# Minibinder designs against a DUF3846 domain-containing protein

The target is a DUF3846 domain-containing protein from unclassified Caudoviricetes.

Target sequence: MATQTALIIPADGSPVREVEYQDKDSYRTMSDGVGGTITTCPGFTMDAWANDDGFALALPLNVRVSQAVRAAYPYGIVGDVIIPKLTPTKRAKLTKMGLL

Starting binder sequence: MAEEAVREVLEAIRRRFPDPEELERLFLRLVELVAEVLPSEEALERYIESYLEFIEEVYDGNEPDVEEAFRYQIAQIEALRRRRAQ

This is the structural model for those sequences.
């Protein structure tokens, strides 16, 4: 049974959320989490997804993520960010980044 | 309320950047474009406030990266408008 947990980091500064999903539903879960087509969110050492149309849709800056990744990507991340397949190791890394 | 948020961003740009005129121009253009896309005054205000937070909390004085970010975002929105006009 391949139940996974993803972390959603909302752009509006509300508390991060965890969602459970099955491996077969991975793409749909990621797409729903960002509100559209996904693209790689730069600056992470793990898979992280953002909305591929985020700038064109005028999604607001995700200040929390933008600060966390600014050394690798200084232009700003917009919209909600979702991180799939949480593990204790990923949680520790995300805590060190200030995202948990 | 949107007009006040714009003023706050412009003041933050002037405080943080030694030659702010191009950034101010780009930001005002960006606001003009997103105002046409966003569905409400509340959405526009939130968008503008995210930039104030970004400039004050994230940015540490790398002016070329901010300018490139503004130019990139403007280009994305203009490209969308061109596609919809076809």
């Amino acid at each position: 049974m391949a139940t996974q947990t993803a972390l959603i980091i909302p752009a509006d500064g509300s508390p991060v959320r965890e969602v459970e999903y099955q491996d077969k539903d991975s793409y749909r879960t990621m797409s729903d989490g960002v509100g559209g087509t996904i693209t790689t969110c730069p600056g992470f050492t793990m898979d992280a997804w953002a909305n591929d149309d985020g700038f064109a849709l005028a999604l607001p800056l995700n200040v929390r993520v933008s600060q966390a990744v600014r050394a690798a990507y200084p232009y700003g991340i917009v919209g909600d960010v979702i991180i799939p397949k949480l593990t204790p190791t990923k949680r520790a890394k995300l805590t060190k980044m200030g995202l948990l | 309320m949107a007009e006040e948020a714009v003023r706050e961003v412009l003041e933050a740009i002037r405080r943080r950047f030694p030659d702010p005129e191009e950034l101010e121009r780009l930001f005002l253009r960006l606001v003009e474009l997103v105002a046409e896309v966003l569905p409400s005054e509340e959405a526009l205000e939130r968008y503008i406030e995210s930039y104030l937070e970004f400039i004050e909390e994230v940015y540490d004085g790398n002016e070329p990266d901010v300018e490139e970010a503004f130019r990139y975002q403007i280009a994305q929105i203009e490209a969308l408008r061109r596609r919809r006009a076809q």

All structures and binding changes described here are computational predictions, not measurements.

## 1. E57L

E57L, in the binder's third helix, leaves predicted affinity essentially unchanged. The glutamate only grazes target V63 and Q67, while leucine settles against V63. That is a reasonable hydrophobic pairing, but it brings no apparent benefit, and the starting binder remains the working design.

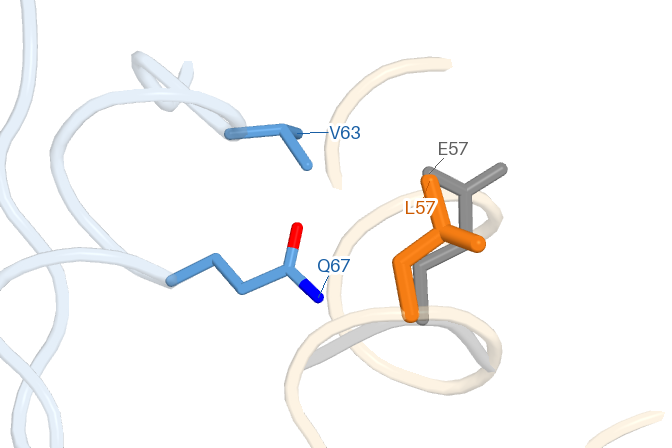
E57L beside target V63 and Q67, with the old side chain in gray, the new one in orange and target residues in blue. Only one of the repeated predictions is pictured each time, with dashes for its possible hydrogen bonds; a bond that most other predictions lack is treated as absent in the text.

## 2. Y47F

With Y47F, also in helix 3, computed binding holds steady. Tyrosine lies against target A58, L59 and P60, whereas phenylalanine, lacking the hydroxyl, keeps only A58. Binder Q73 gains a hydrogen bond to the target's F55 backbone and binder I77 reaches target A56, but binder E68 loses its hydrogen bond to target Y75. These changes may offset one another. The mutation is not kept.

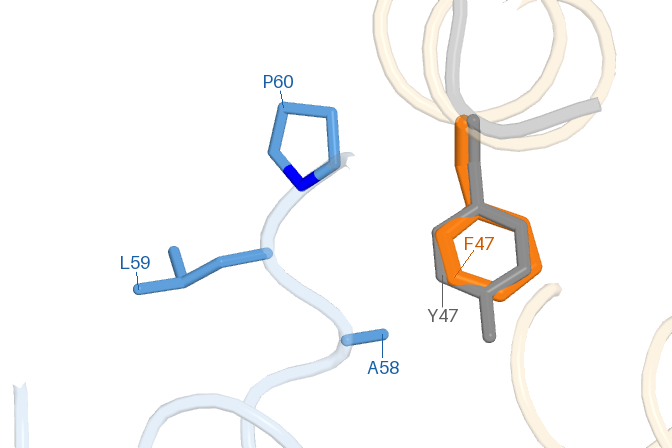
Y47F with target A58, L59 and P60.

## 3. A69I

A69I, in helix 4, raises predicted affinity sharply. Both side chains touch target Y75, but isoleucine offers the ring much more nonpolar surface than a single methyl group, which probably explains the gain. Elsewhere, binder V37, F54 and P64 pick up contacts with target A58, V63 and R70, respectively. Binder F54 leaves target G76, and the hydrogen bond from binder E68 to target Y75 disappears. This becomes the working design.

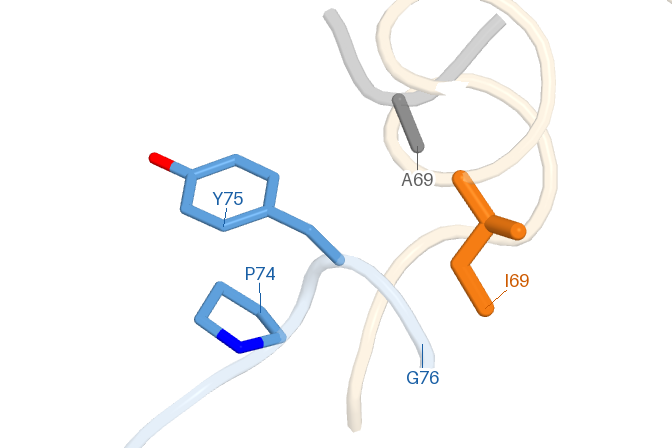
A69I with target P74, Y75 and G76.

## 4. P64T

The loop mutation P64T makes little difference to computed binding. Proline rests against target R70 and P74, while threonine makes no lasting contact, and binder I69 now reaches target G76. The proline's contacts therefore look dispensable. The working design stays as it is.

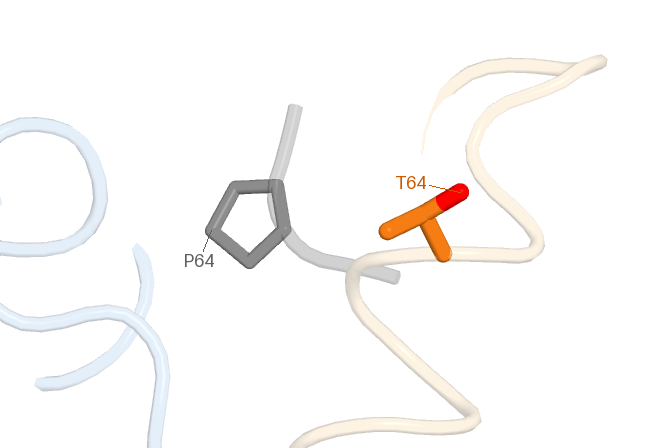
P64T, with the old binder overlaid on the new pose and no target residue near enough to draw.

## 5. V34E, Y47W, Y72T, L80P

Together, V34E, Y47W, Y72T and L80P are expected to reduce affinity greatly. In the working design, binder V34 and Y47 meet target A58, Y72 covers target F55 and Y75, and L80 touches target F55 and A56. The variant cannot be placed reliably, so its contacts are unknown. A charge at a nonpolar contact, a bulkier ring, a lost ring and a proline within helix 4 could each do harm, and their effects cannot be separated. All are discarded.

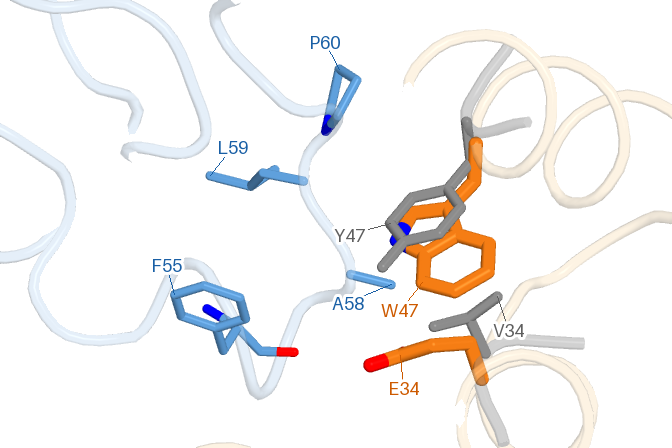
Y47W and V34E with target F55, A58, L59 and P60.

## 6. Q73I

Computed binding goes down steeply with Q73I in helix 4. The glutamine touches target F55 and hydrogen-bonds to the backbone of target Y75. Isoleucine preserves the F55 contact but has no polar group to make that bond; binder P64 also parts from target R70. The likely lesson is that a backbone group needs its polar partner even in aromatic surroundings. Q73 stays.

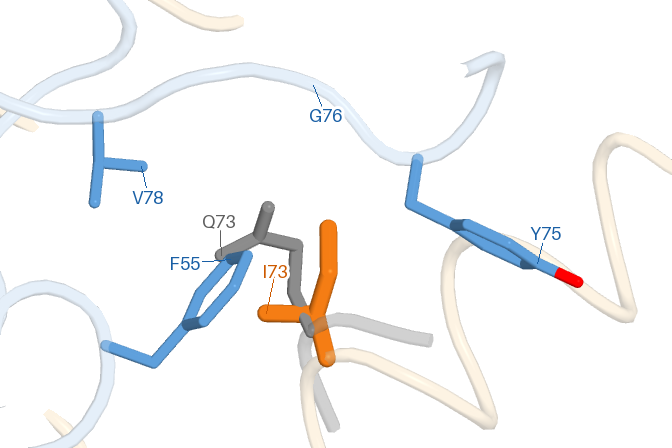
Q73I with target F55, Y75, G76 and V78.

## 7. L38M, E53W, Q73L, Q76V

When L38M, E53W, Q73L and Q76V are combined, predicted affinity falls a long way. The original residues touch target A58 (binder L38), V63 (E53) and F55 (Q73 and Q76), but no dependable arrangement emerges for the variant. Leucine at 73, like isoleucine, cannot hydrogen-bond to the target's Y75 backbone. That makes it a plausible contributor, although the other mutations may matter too. The set is dropped.

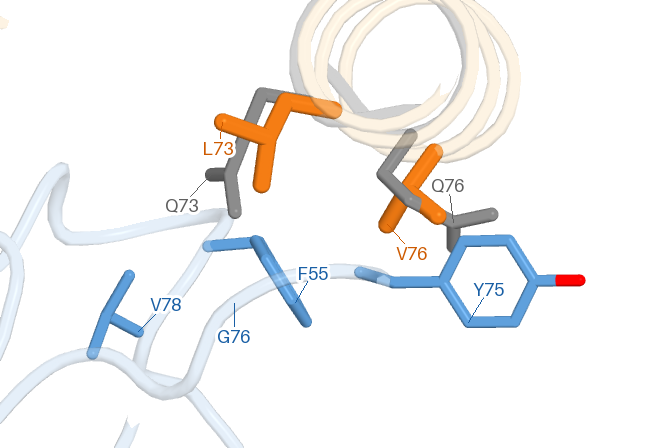
Q73L and Q76V with target F55, Y75, G76 and V78.

## 8. L38Y, S50D, E53F, E63K

The design carrying L38Y, S50D, E53F and E63K shows a large drop in computed binding. Its position on the target is uncertain, leaving only the old contacts as a guide. Binder S50 fits against target P60 and L61 and hydrogen-bonds to the L61 backbone, a close setting that may not suit a charged aspartate. Lysine at 63 puts a positive charge where glutamate met target R70, and the new rings at 38 and 53 add bulk where the old residues met target A58 and V63. No single cause can be assigned, and none of the mutations is retained.

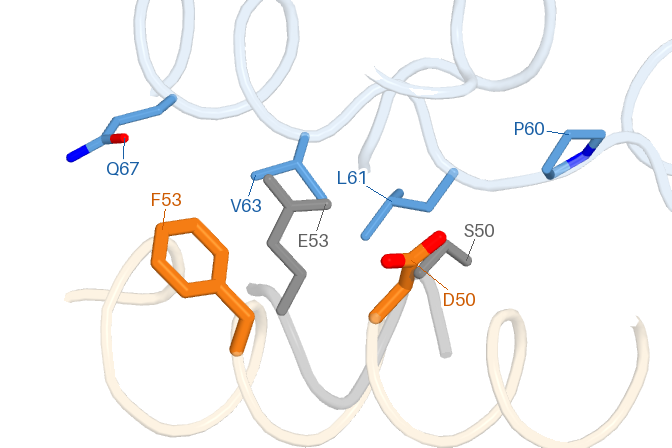
S50D and E53F with target P60, L61, V63 and Q67.

## 9. E53V

Predicted affinity hardly moves with E53V in helix 3. Glutamate and valine both lean on target V63, so the carboxylate seems unnecessary and a nonpolar replacement no more useful. Binder I69 gains target G76, while binder P64 loses target R70. The working design keeps E53.

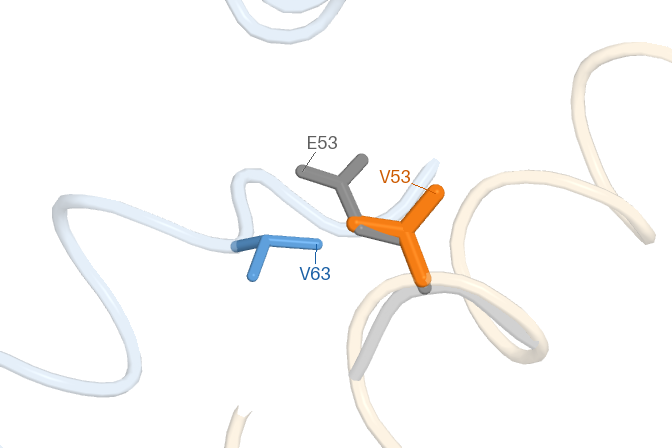
E53V beside target V63.

## 10. L38N

L38N, in the loop after helix 2, is expected to reduce affinity substantially. Leucine sits against target A58, but asparagine finds no stable contact, and neighboring binder V37 loses both target L57 and A58. A polar amide may be poorly accommodated beside this nonpolar patch, or it may alter the loop's shape. The mutation is set aside.

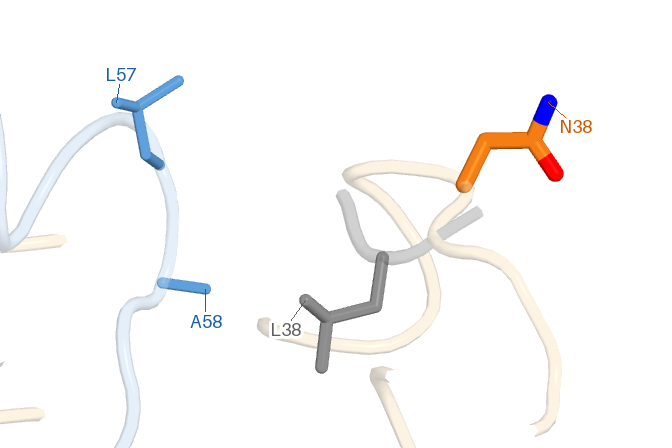
L38N with target L57 and A58.

## 11. E63R

E63R reverses a charge in the loop between helices 3 and 4, and computed binding stays about level. Glutamate contacts target R70, whereas arginine has no consistent partner. Binder P64 also loses R70, and binder I69 gains target G76. A flexible loop may simply let like charges stay apart, which suggests that E63K alone does not account for design 8. The working design is unchanged.

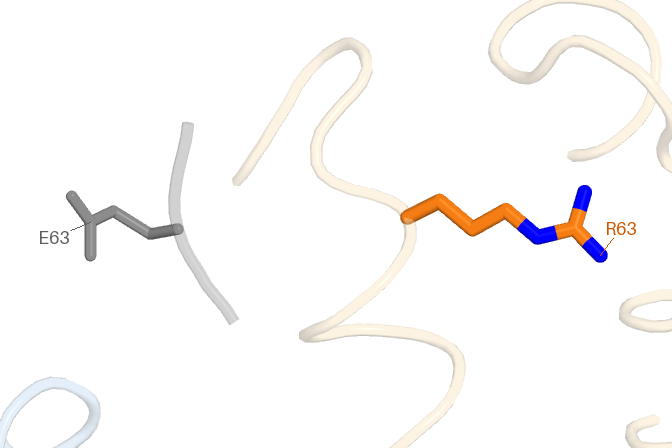
E63R, shown with the old binder superimposed on the new pose and no target residue within drawing range.

## 12. L38A

L38A has no appreciable effect on predicted affinity. Alanine only brushes target A58, which leucine contacted fully; binder V34 loses A58 as well, and binder V37 loses both L57 and A58. In possible compensation, binder D65 forms a salt bridge with target R70, and binder I69 and I77 meet target G76 and F55, respectively.

Since alanine and asparagine both give up the V37 contacts, that loss cannot by itself explain design 10. Asparagine's polarity or backbone preferences are a likelier cause than the missing leucine bulk. L38 is retained.

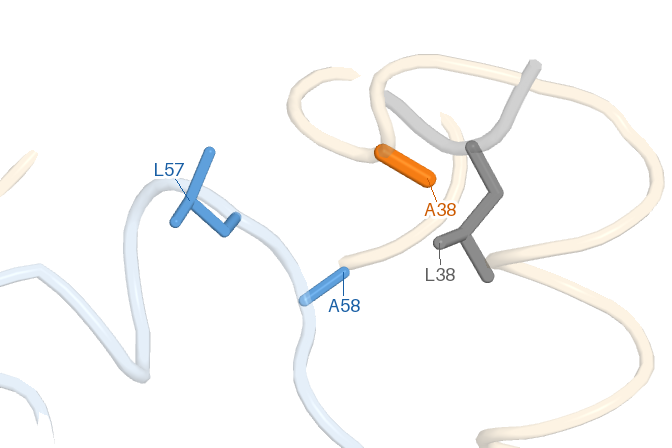
L38A with target L57 and A58.

## 13. Y72I

With Y72I in helix 4, computed binding goes down markedly. The tyrosine spans target F55 and Y75, and without it the binder has no well-defined placement. Isoleucine is hydrophobic but shorter and not flat, so the result suggests that this site needs a broad aromatic face. The working design keeps its tyrosine.

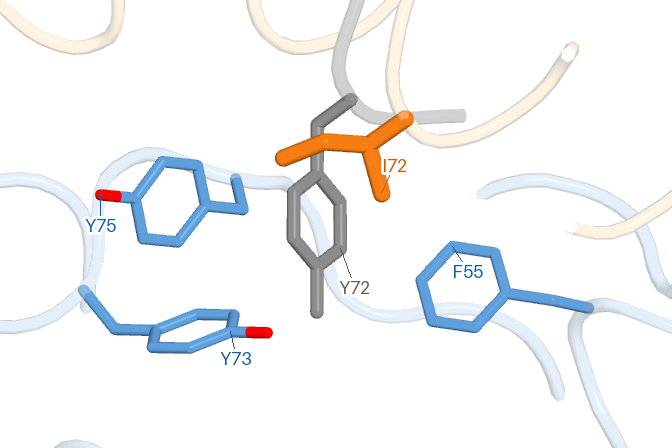
Y72I with target F55, Y73 and Y75.

## 14. S50Y, V58M, P64Q, Q73W

Introducing S50Y, V58M, P64Q and Q73W makes predicted affinity fall heavily. The modelled complex is too uncertain to supply new contacts. Large rings replace binder S50 and Q73, which hydrogen-bond to the backbones of target L61 and Y75, so crowding and lost bonds are both plausible. Binder V58, against target V63 and Q67, and P64, against target R70 and P74, change at the same time, leaving the cause unresolved. Nothing is carried forward.

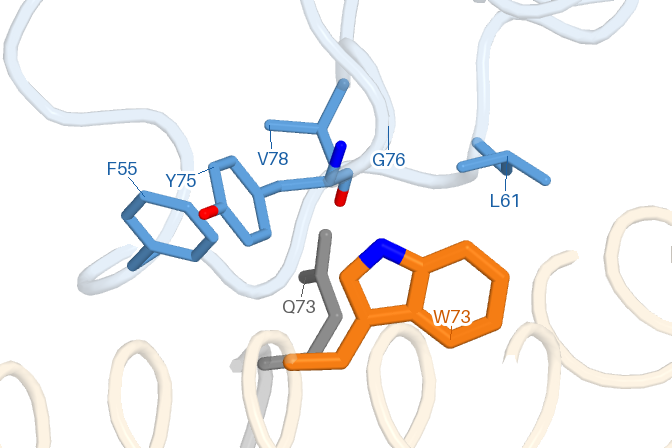
Q73W with target F55, L61, Y75, G76 and V78, with the variant overlaid on the earlier design's pose.

## 15. V37I

V37I, in helix 2, is expected to enhance affinity. Isoleucine touches the same target residues as valine, L57 and A58, so new partners do not explain the gain. Its extra carbon probably fills the space against this nonpolar patch more closely while keeping a similar branched shape. The mutation joins A69I in the working design.

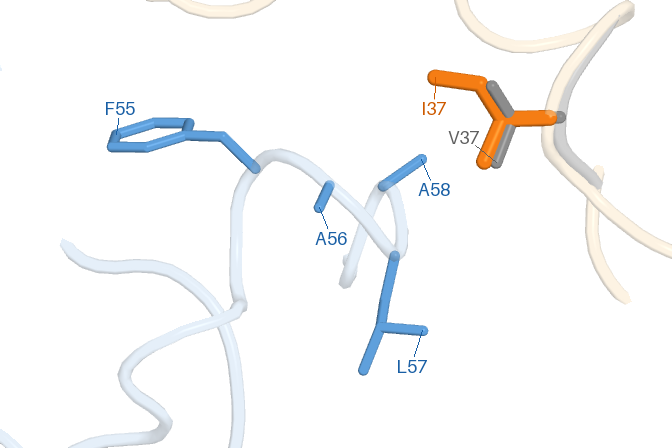
V37I with target F55, A56, L57 and A58.

## 16. Y47F, Y72W, I77Y, L80I

With Y47F, Y72W, I77Y and L80I, computed binding goes up. Binder W72 still spans target F55 and Y75, now with a larger ring, although the tyrosine's hydrogen bond to target Y73 is gone. Binder Y77 engages target F55 and A58, where isoleucine only skimmed F55. Binder I80 maintains the contacts with target F55 and A56, and F47 again keeps only target A58.

Elsewhere, binder I69 reaches target P74, binder R84 hydrogen-bonds to the target's A56 backbone, and binder Q73 no longer touches target F55. Fuller aromatic coverage of F55 is a plausible explanation, but no mutation can be credited individually; Y47F alone was neutral in an earlier background. All four enter the working design.

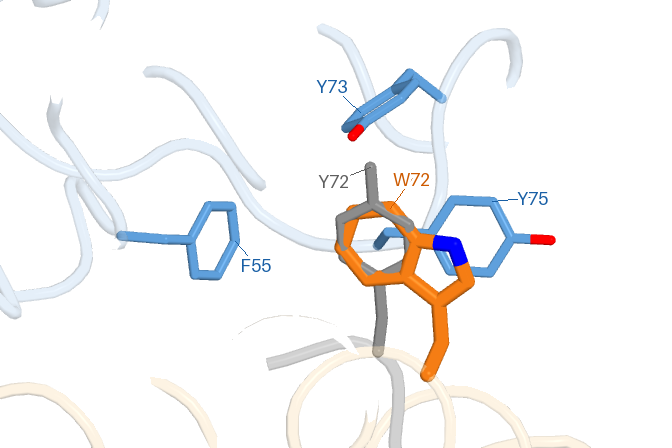
Y72W with target F55, Y73 and Y75.

## The resulting binder and what the target favors

Design 16 is the best overall, carrying V37I, Y47F, A69I, Y72W, I77Y and L80I. Its predicted affinity is far above that of the starting binder, and its interface is modelled with confidence.

Final binder sequence: MAEEAVREVLEAIRRRFPDPEELERLFLRLVELVAEILPSEEALERFIESYLEFIEEVYDGNEPDVEEIFRWQIAQYEAIRRRRAQ

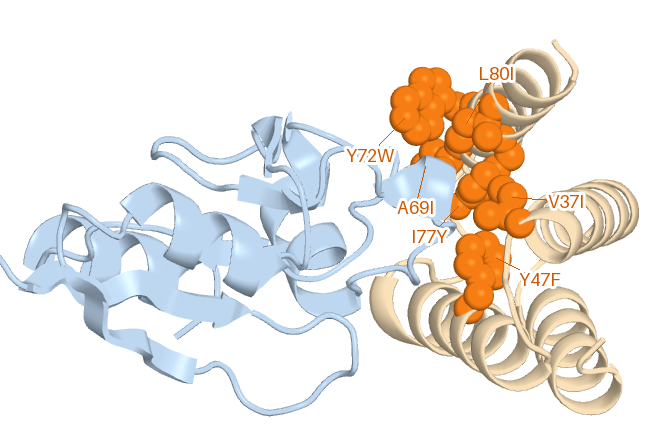
The final complex, with the target in pale blue, the binder in pale orange and side chains that differ from the start as orange spheres.

The predictions favor generous coverage of target F55 and Y75 by helix 4: a substantial aliphatic side chain such as isoleucine at binder position 69 and an aromatic ring at 72. Binder Y77 and I80 extend this surface toward target A58 and A56, though neither was tested alone. At target L57 and A58, isoleucine is preferred to valine at binder position 37, flanked by nonpolar residues at 34, 38 and 47. Position 38 tolerates alanine as well as leucine.

Within this largely hydrophobic interface, the predictions favor keeping binder Q73 and its hydrogen bond to the target's Y75 backbone. Binder S50 makes a comparable bond to target L61, beside binder Y51 and F54. It seems worth preserving, although it was only changed in combinations.

The single mutations tried at binder positions 53, 57, 63 and 64, near target V63 and R70, make little computed difference. The clearest things to avoid are isoleucine in place of the ring at 72 or the amide at 73, and asparagine at 38. Charges at 34 or 50, a ring at 50 and proline at 80 are also suspect, on the weaker evidence of combined mutations.